Antibody mutations against the protein annotated as RNA signal recognition particle 4.5S RNA

The binder, an antibody Fv, covers a helical face of the target where methionines lie among charged residues, along with neighbouring proline-rich loops. All structures and outcomes here are computed rather than measured, and real binding may differ.

Target: MSYIDGFVIAVPTANKQKFIEHARHFDSLFIELGATRVIEAWGDDVPDGKVTDFSRAVQATAEETVAFSWVEWPDKATRHAGMKKMMEDPRMDPSTPGNPPMPFDGKRMIFGGFEPVVEVTA

Starting design: VH: QVQLQQWGAGLLKPSETLSLTCAVYGGSISDLYWSWIRQPPGKGLEWIGEIDEYGSTNYNPSLKSRVTMSVDTSKNQFSLKVSSVTAADTAVYFCARLALFLQALDVWGKGTTVTVSS VL: QSVLTQPPSASGTPGQRVSISCSGSSSNIGSQYVWWYQQLPGTAPKLLIFQGEIRPSGVPDRFSGSKSGTSASLAISGLRSEDEADYYCAADDSSLLIIVFGTGTKVTVL

In silico complex, binder last:
């Protein structure tokens, strides 16, 4: 059964290119650690909701765009092995000299692990 | 590999201000949160507060009125001040890094023993 | 200030399994990841478990973490003399907006 790490991120709209560069740097490392796919999706047509929405979930301002992102793993065990390696890998450590700085407020990022319970393919 | 080196005065009189500094080696202070934690002799760990590279702080409410943290990104350092100390502030003080993605204090300083005399 | 409760001590003989409980609330363990630390005498705490059950490299697989409701547990299987230490759980608390530690458990190997 595959496994997913999901993310919702409020990114300053002016930082779109920095976000793409940051994502390219770190997302290839997820693949090296055993992930099967990484998607970073930039908000294009994201409506406001009557009760809640993507923007409220991350307290996005008018100057920010919501990114919707996820990492696919072949299973939870592979994800856990990847997380162990990631903890000690300097390339994944944002404090390592030469790593791109985070182009968004990490305090407002939400994320979590998800077990797929329905999968339907074309 | 990131390492933390901490220093400050270890012996204080009541009512003085405790002042400790933590330097970050092998990495940058950016994009992470930096914490101070203390441990009285024979007791458990107490989180004091955290700071980011922008100077935004969050303090333990039990200590908030007496605590000030600061960051100096040009020196790759962050600091703790605790005003109006008493014997209850006698403890080993640790600095530590909070890794956002791991959501854990993953790198710790070696500790600084602070004694408040009577 | 600690809001997570642990037994003050636990003991076992070499080879036994020892479990350490950590009791919290819906604002911490019930809704947050749990971390575990090992602290040898005179040293800083060392991260033992993060995200409830994941071991950093260098931590033996005889250490395991679990969580149910507002409680977490650390298990040490195949107890060894070098496991004699203090153990602390930790979590964010969303109501207090702080990091809270457990009261600590001294593990003794008999």
């Amino acid at each position: 059964m595959s496994y997913i790490d999901g993310f919702v991120i409020a990114v300053p709209t002016a930082n779109k290119q920095k976000f793409i560069e940051h994502a390219r740097h770190f997302d290839s490392l997820f693949i090296e650690l055993g992930a099967t796919r990484v998607i970073e999706a930039w908000g294009d047509d994201v409506p406001d909701g009557k009760v809640t929405d993507f923007s409220r979930a991350v307290q996005a301002t008018a100057e920010e765009t919501v990114a919707f992102s996820w990492v696919e793993w072949p299973d939870k065990a592979t994800r856990h092995a990847g997380m162990k390696k990631m903890m000690e890998d300097p390339r994944m450590d944002p404090s390592t000299p030469g790593n791109p700085p985070m182009p968004f407020d990490g305090k407002r990022m939400i994320f979590g692990g998800f077990e797929p319970v329905v999968e339907v393919t074309a | 590999q990131v390492q933390l080196q901490q220093w400050g005065a270890g012996l204080l009189k009541p009512s003085e201000t405790l002042s400790l500094t933590c330097a970050v080696y092998g990495g940058s202070i950016s994009d992470l949160y930096w914490s101070w934690i203390r441990q009285p002799p024979g007791k458990g760990l107490e989180w004091i507060g955290e700071i980011d590279e922008y100077g935004s702080t969050n303090y333990n409410p039990s200590l908030k009125s007496r605590v000030t943290m600061s960051v100096d990104t040009s020196k790759n350092q962050f600091s703790l001040k605790v005003s109006s100390v008493t014997a209850a502030d006698t403890a080993v003080y640790f600095c530590a890094r909070l890794a956002l993605f791991l959501q854990a204090l993953d790198v710790w300083g070696k500790g600084t023993t602070v004694t408040v005399s009577s | 200030q600690s809001v997570l409760t642990q037994p003050p001590s636990a003991s076992g003989t070499p080879g036994q399994r020892v479990s350490i409980s950590c009791s919290g609330s819906s604002s911490n363990i019930g809704s947050q990841y749990v971390w575990w630390y090992q602290q040898l005498p005179g040293t800083a705490p060392k991260l033992l478990i993060f995200q409830g059950e994941i071991r950093p490299s260098g931590v033996p697989d005889r250490f395991s973490g679990s969580k149910s409701g507002t409680s977490a547990s650390l298990a040490i299987s195949g107890l060894r003399s070098e496991d004699e230490a203090d153990y602390y759980c930790a979590a964010d608390d969303s109501s207090l907006l702080i990091i809270v530690f457990g009261t600590g458990t001294k593990v003794t190997v008999l």

Binder residues carry H: (heavy chain) or L: (light chain) and are numbered sequentially along each chain; target residues have no prefix. Each mutant is made from the working design, the best so far.

1. Problem: Imagine the starting design with H:L32R + H:Y33F + H:D52N. How does its predicted affinity compare? Solution: Predicted affinity is far lower. Originally, H:L32 rests against P94 and S95, H:Y33 hydrogen-bonds to the K107 backbone, and H:D52 forms a salt bridge with K107. The mutant cannot be placed reliably, so any cost of removing that charge pair is an inference.

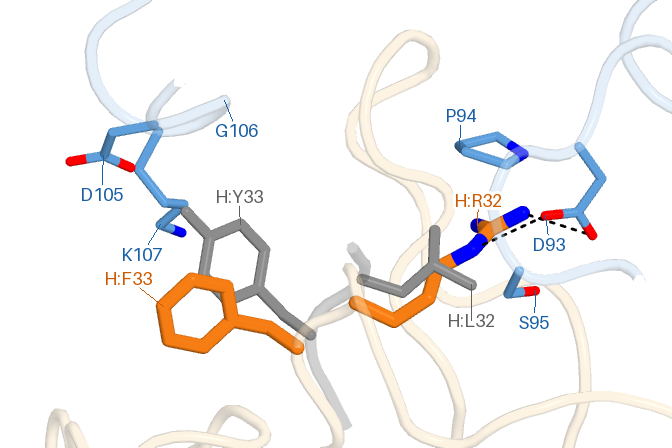
H:L32R + H:Y33F near P94, S95 and K107, with old side chains gray, new ones orange and target residues blue. Dashes in these pictures mark polar contacts in a single prediction; a bond that most other predictions lack is treated as absent in the text.

2. Problem: How would you characterise the impact of L:F50G + L:I54H + L:R55N on the bound state? Solution: The modelled complex is greatly destabilised. Beforehand, L:F50 covers M83 and M87, L:I54 meets H80 and M83, and L:R55 sits near the like-charged K84. No dependable structure emerges, but losing hydrophobic cover plausibly outweighs any relief from repulsion.

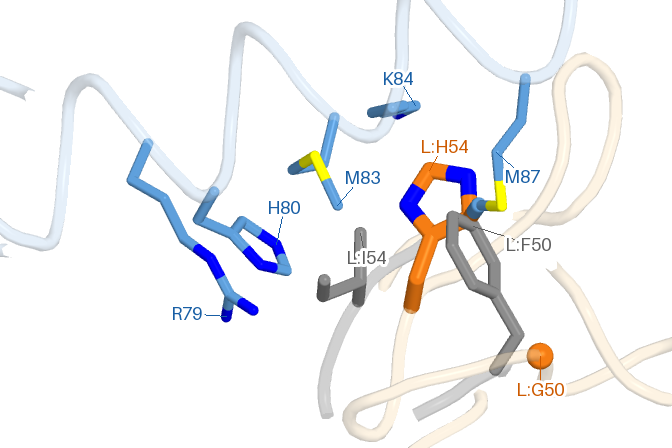
L:F50G + L:I54H beside H80, M83 and M87.

3. Problem: True or false: H:G26H + H:L32Y + H:Y33F is predicted to loosen binding. Solution: True, predicted binding is much weaker. In the working design, H:G26 grazes P97, H:L32 meets P94 and S95, and H:Y33 holds K107. Larger rings at H:26 and H:32 might crowd the loop, though the mutant's placement is too uncertain to tell.

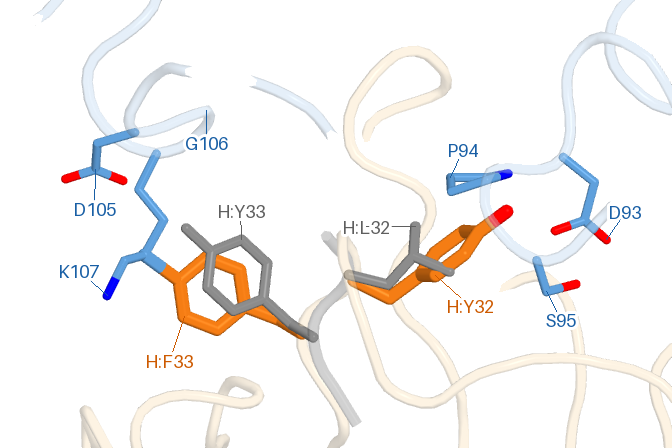
H:L32Y + H:Y33F near P94, S95 and K107.

4. Problem: Should H:S28T + H:D31N + H:Y33L go into affinity maturation? Solution: Yes; predicted binding improves, and this becomes the working design. H:T28 keeps the backbone pairing with S95, adds a hydrogen bond to that backbone and reaches P97. H:N31 bonds to the backbone of P94 as well as M102, plausibly because its amide can donate hydrogen bonds. H:L33 still leans on K107 without tyrosine's hydrogen bond. At M87, H:D106 gains contact and L:P56 loses it. No single mutation can take the credit.

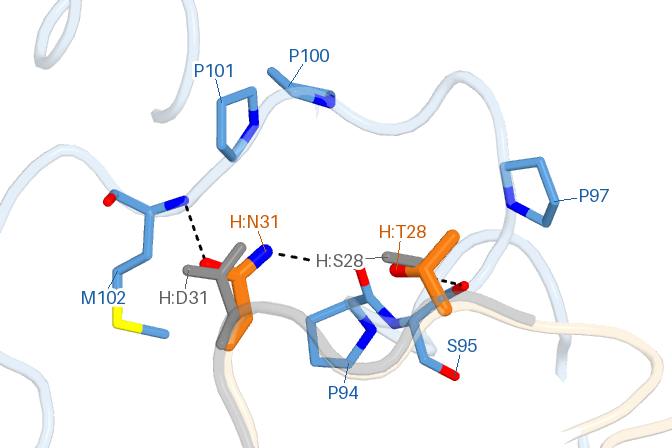
H:S28T + H:D31N beside P94, S95, P97 and M102.

5. Problem: Judge H:L32V + L:Q51H: does predicted binding drop? Solution: Yes, it is predicted to drop. The shorter H:V32 loses leucine's contact with P94 and S95, while L:H51 trades glutamine's hydrogen bond to R79 for contact with M83. Either loss could be responsible.

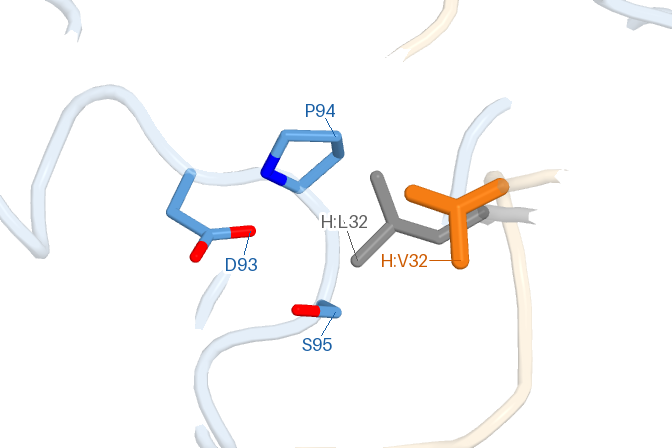
H:L32V near D93, P94 and S95.

6. Problem: Imagine the working design with H:T28N + L:Q51F + L:E53S. How does its predicted affinity compare? Solution: Expected affinity is far lower. H:N28 keeps the backbone pairing with S95 but loses threonine's extra bond and P97 contact. L:F51 meets M83 and F111 instead of bonding to R79, and L:S53 gives up the K76 salt bridge. Added hydrophobic contact apparently cannot replace these polar links.

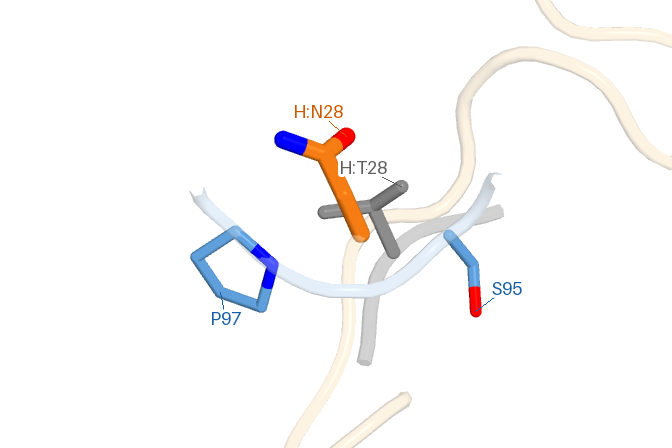
H:T28N beside S95 and P97.

7. Problem: How does H:G27S + H:L102P + L:I54P affect the bound state? Solution: It is strongly destabilised in the prediction. H:S27 gains a hydrogen bond to S95, and H:P102 adds M83 and M86 to leucine's contact with M87. However, L:P54 loses M83, L:Q51 releases R79, and H:Q103 leaves F111. The prolines may distort their loops by restricting the backbone.

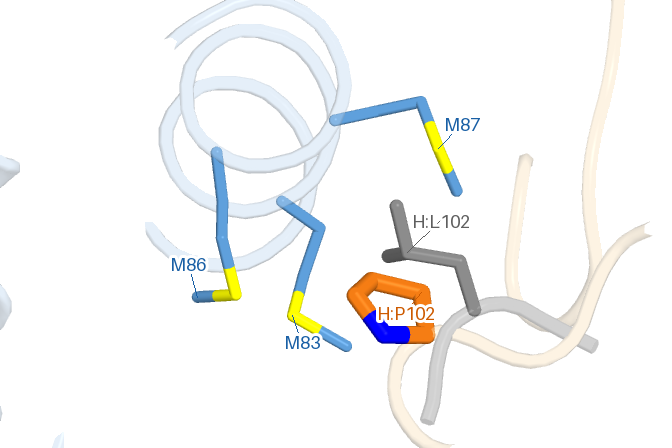
H:L102P beside M83, M86 and M87.

8. Problem: True or false: H:A99N + H:A104V is predicted to loosen binding. Solution: False; modelled binding is tighter, and both mutations join the working design. Neither alanine contacts the target steadily, nor does H:N99, and H:V104 only brushes M87. Elsewhere, L:Y33 replaces H:F101 against F111, and L:E53 gains a hydrogen bond to H80. Direct contacts explain little, so the benefit may come through loop shape.

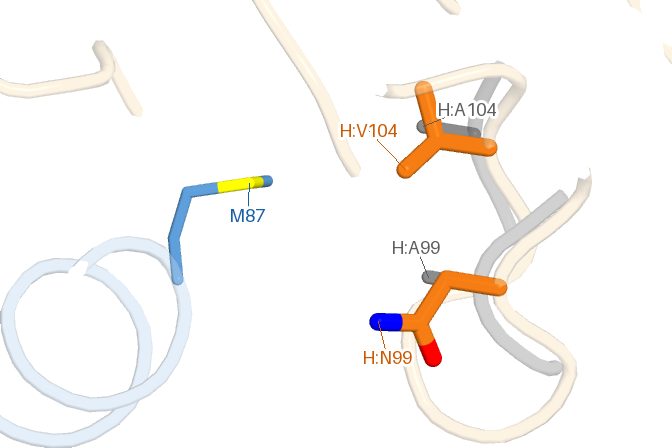
H:A99N + H:A104V, shown with M87.

9. Problem: Should H:T28S + H:L33Y + L:Y33H go into affinity maturation? Solution: No; it is expected to undermine binding. The heavy-chain reversions keep the S95 backbone pairing and K107 contact. L:H33 loses tyrosine's contact with F111, and the bond from L:E53 to H80 disappears. The smaller, more polar ring may suit F111 less, although its effect is not isolated.

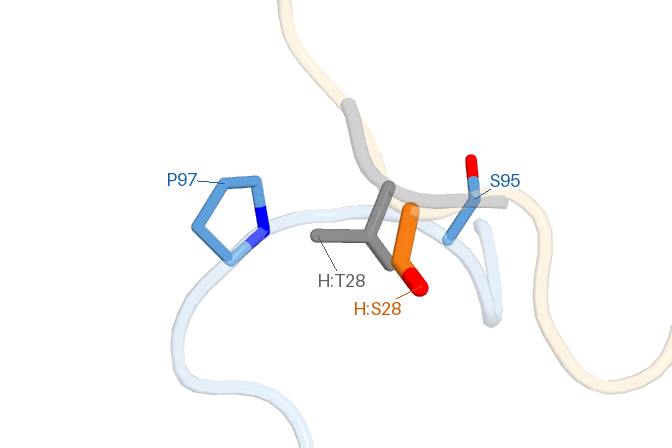
H:T28S beside S95 and P97.

10. Problem: Judge H:N31Y + L:F50D + L:I54L: does predicted binding drop? Solution: Yes, computed affinity falls sharply. H:Y31 lies against P94, P101 and M102 but lacks asparagine's bond to the M102 backbone. L:D50 and L:L54 both lose M83, and the links to R79 and K76 break. A carboxylate probably suits the methionine patch poorly.

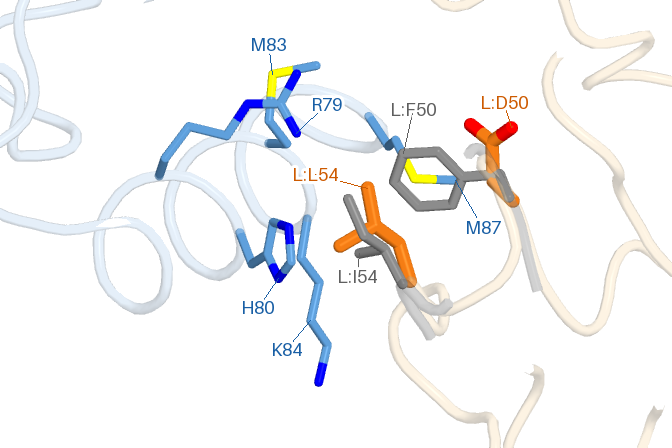
L:F50D + L:I54L near H80, M83 and M87.

11. Problem: Imagine the working design with H:L100Q + L:I54G. How does its predicted affinity compare? Solution: Modelled affinity is much lower. H:Q100 merely skims G106, where leucine sits snugly. L:G54 has no side chain to replace isoleucine against H80, M83 and K84. The R79 and K76 links also vanish, suggesting that isoleucine helps position its loop.

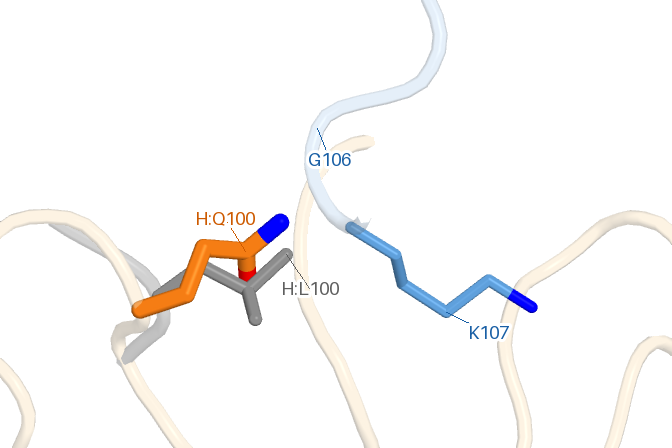
H:L100Q beside G106 and K107.

12. Problem: How would you characterise the impact of H:F101M + L:G52N on the bound state? Solution: Its predicted stability is about the same, so the working design stays. H:F101 only grazes M109 and F111, whereas methionine settles against M86. Neither residue at L:52 makes steady contact. Both positions seem tolerant, unless opposing effects cancel.

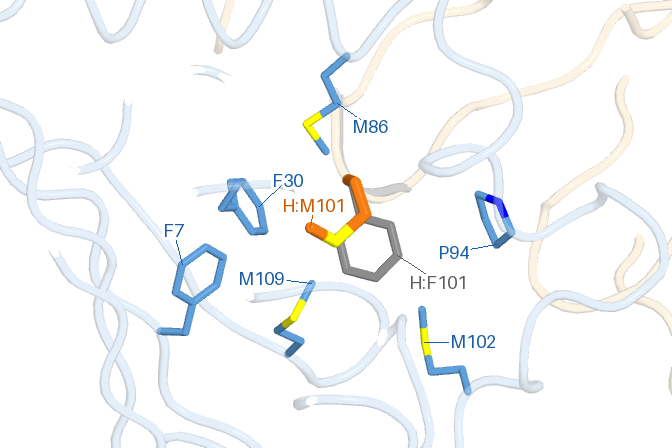
H:F101M, shown with F7, M86, M102 and M109.

13. Problem: True or false: H:T28S + H:R97N + H:V104F is predicted to loosen binding. Solution: True, it is expected to bind less tightly. H:S28 keeps the backbone pairing and H:F104 meets M87 more fully, but H:N97 loses arginine's salt bridge to D93 and hydrogen bond to S95. The K76 salt bridge also goes. These polar losses probably outweigh the added contact.

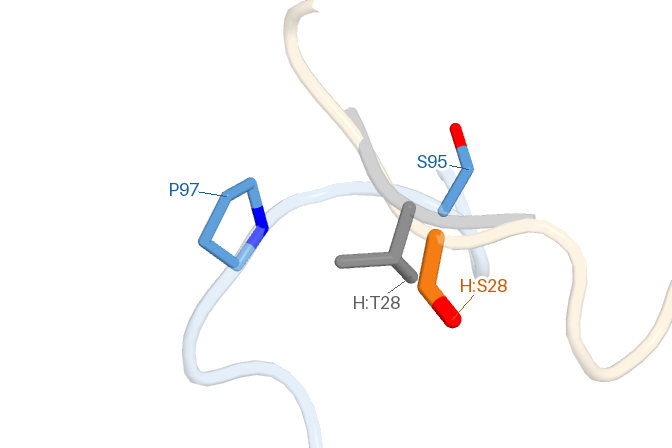
H:T28S near S95 and P97.

14. Problem: Should H:R97G + L:R55T go into affinity maturation? Solution: No; predicted binding weakens. L:T55, like the arginine it replaces, scarcely reaches K84. H:G97 loses the links to D93 and S95, the likelier cause, since asparagine here loses them too.

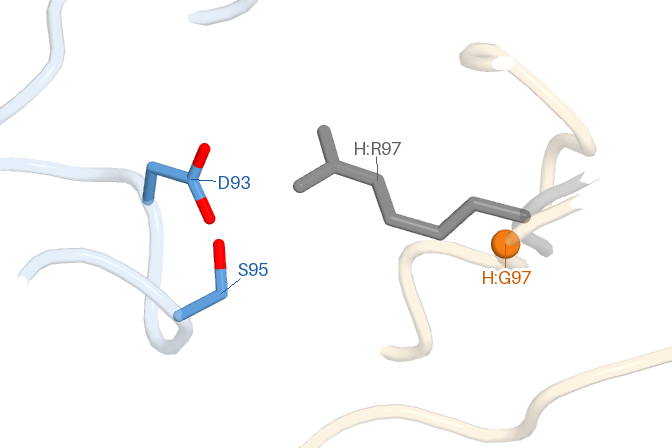
H:R97G near D93 and S95.

The best design is mutant 8, carrying H:S28T + H:D31N + H:Y33L + H:A99N + H:A104V. It is predicted to bind far better than the starting design, with moderate confidence in its modelled interface.

Final design: VH: QVQLQQWGAGLLKPSETLSLTCAVYGGTISNLLWSWIRQPPGKGLEWIGEIDEYGSTNYNPSLKSRVTMSVDTSKNQFSLKVSSVTAADTAVYFCARLNLFLQVLDVWGKGTTVTVSS VL: QSVLTQPPSASGTPGQRVSISCSGSSSNIGSQYVWWYQQLPGTAPKLLIFQGEIRPSGVPDRFSGSKSGTSASLAISGLRSEDEADYYCAADDSSLLIIVFGTGTKVTVL

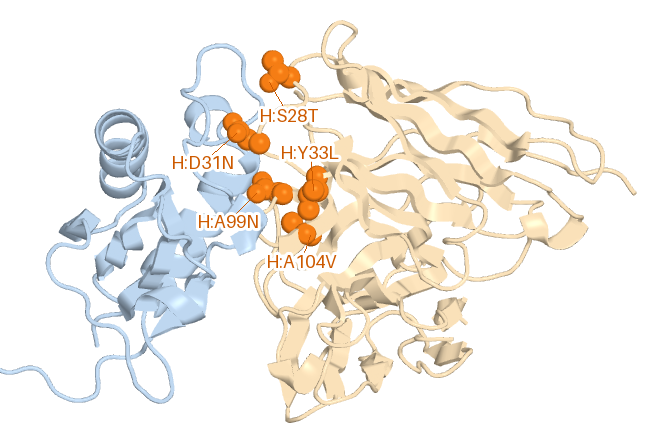
The final complex, with the target pale blue, the binder pale orange and side chains that differ from the start as orange spheres.

On the target's helical face, the predictions favour hydrophobic cover for M83 and M87, supplied by L:L47, L:F50, L:I54 and H:L102. Beside that patch they favour polar partners: acidic L:E53 for K76 and H80, and the L:Q51 amide for R79.

Across the rest of the site, they favour positive H:R97 for D93 and S95, and small polar H:T28 and H:N31 along the target's backbone. Acidic H:D52 and hydrophobic H:L33 meet K107, and aromatic L:Y33 meets F111.

The predictions argue against replacing H:L32, H:R97, L:F50 or L:I54, and against trading polar links for extra hydrophobic contact. Because every mutant combines mutations, each single-position preference remains an inference.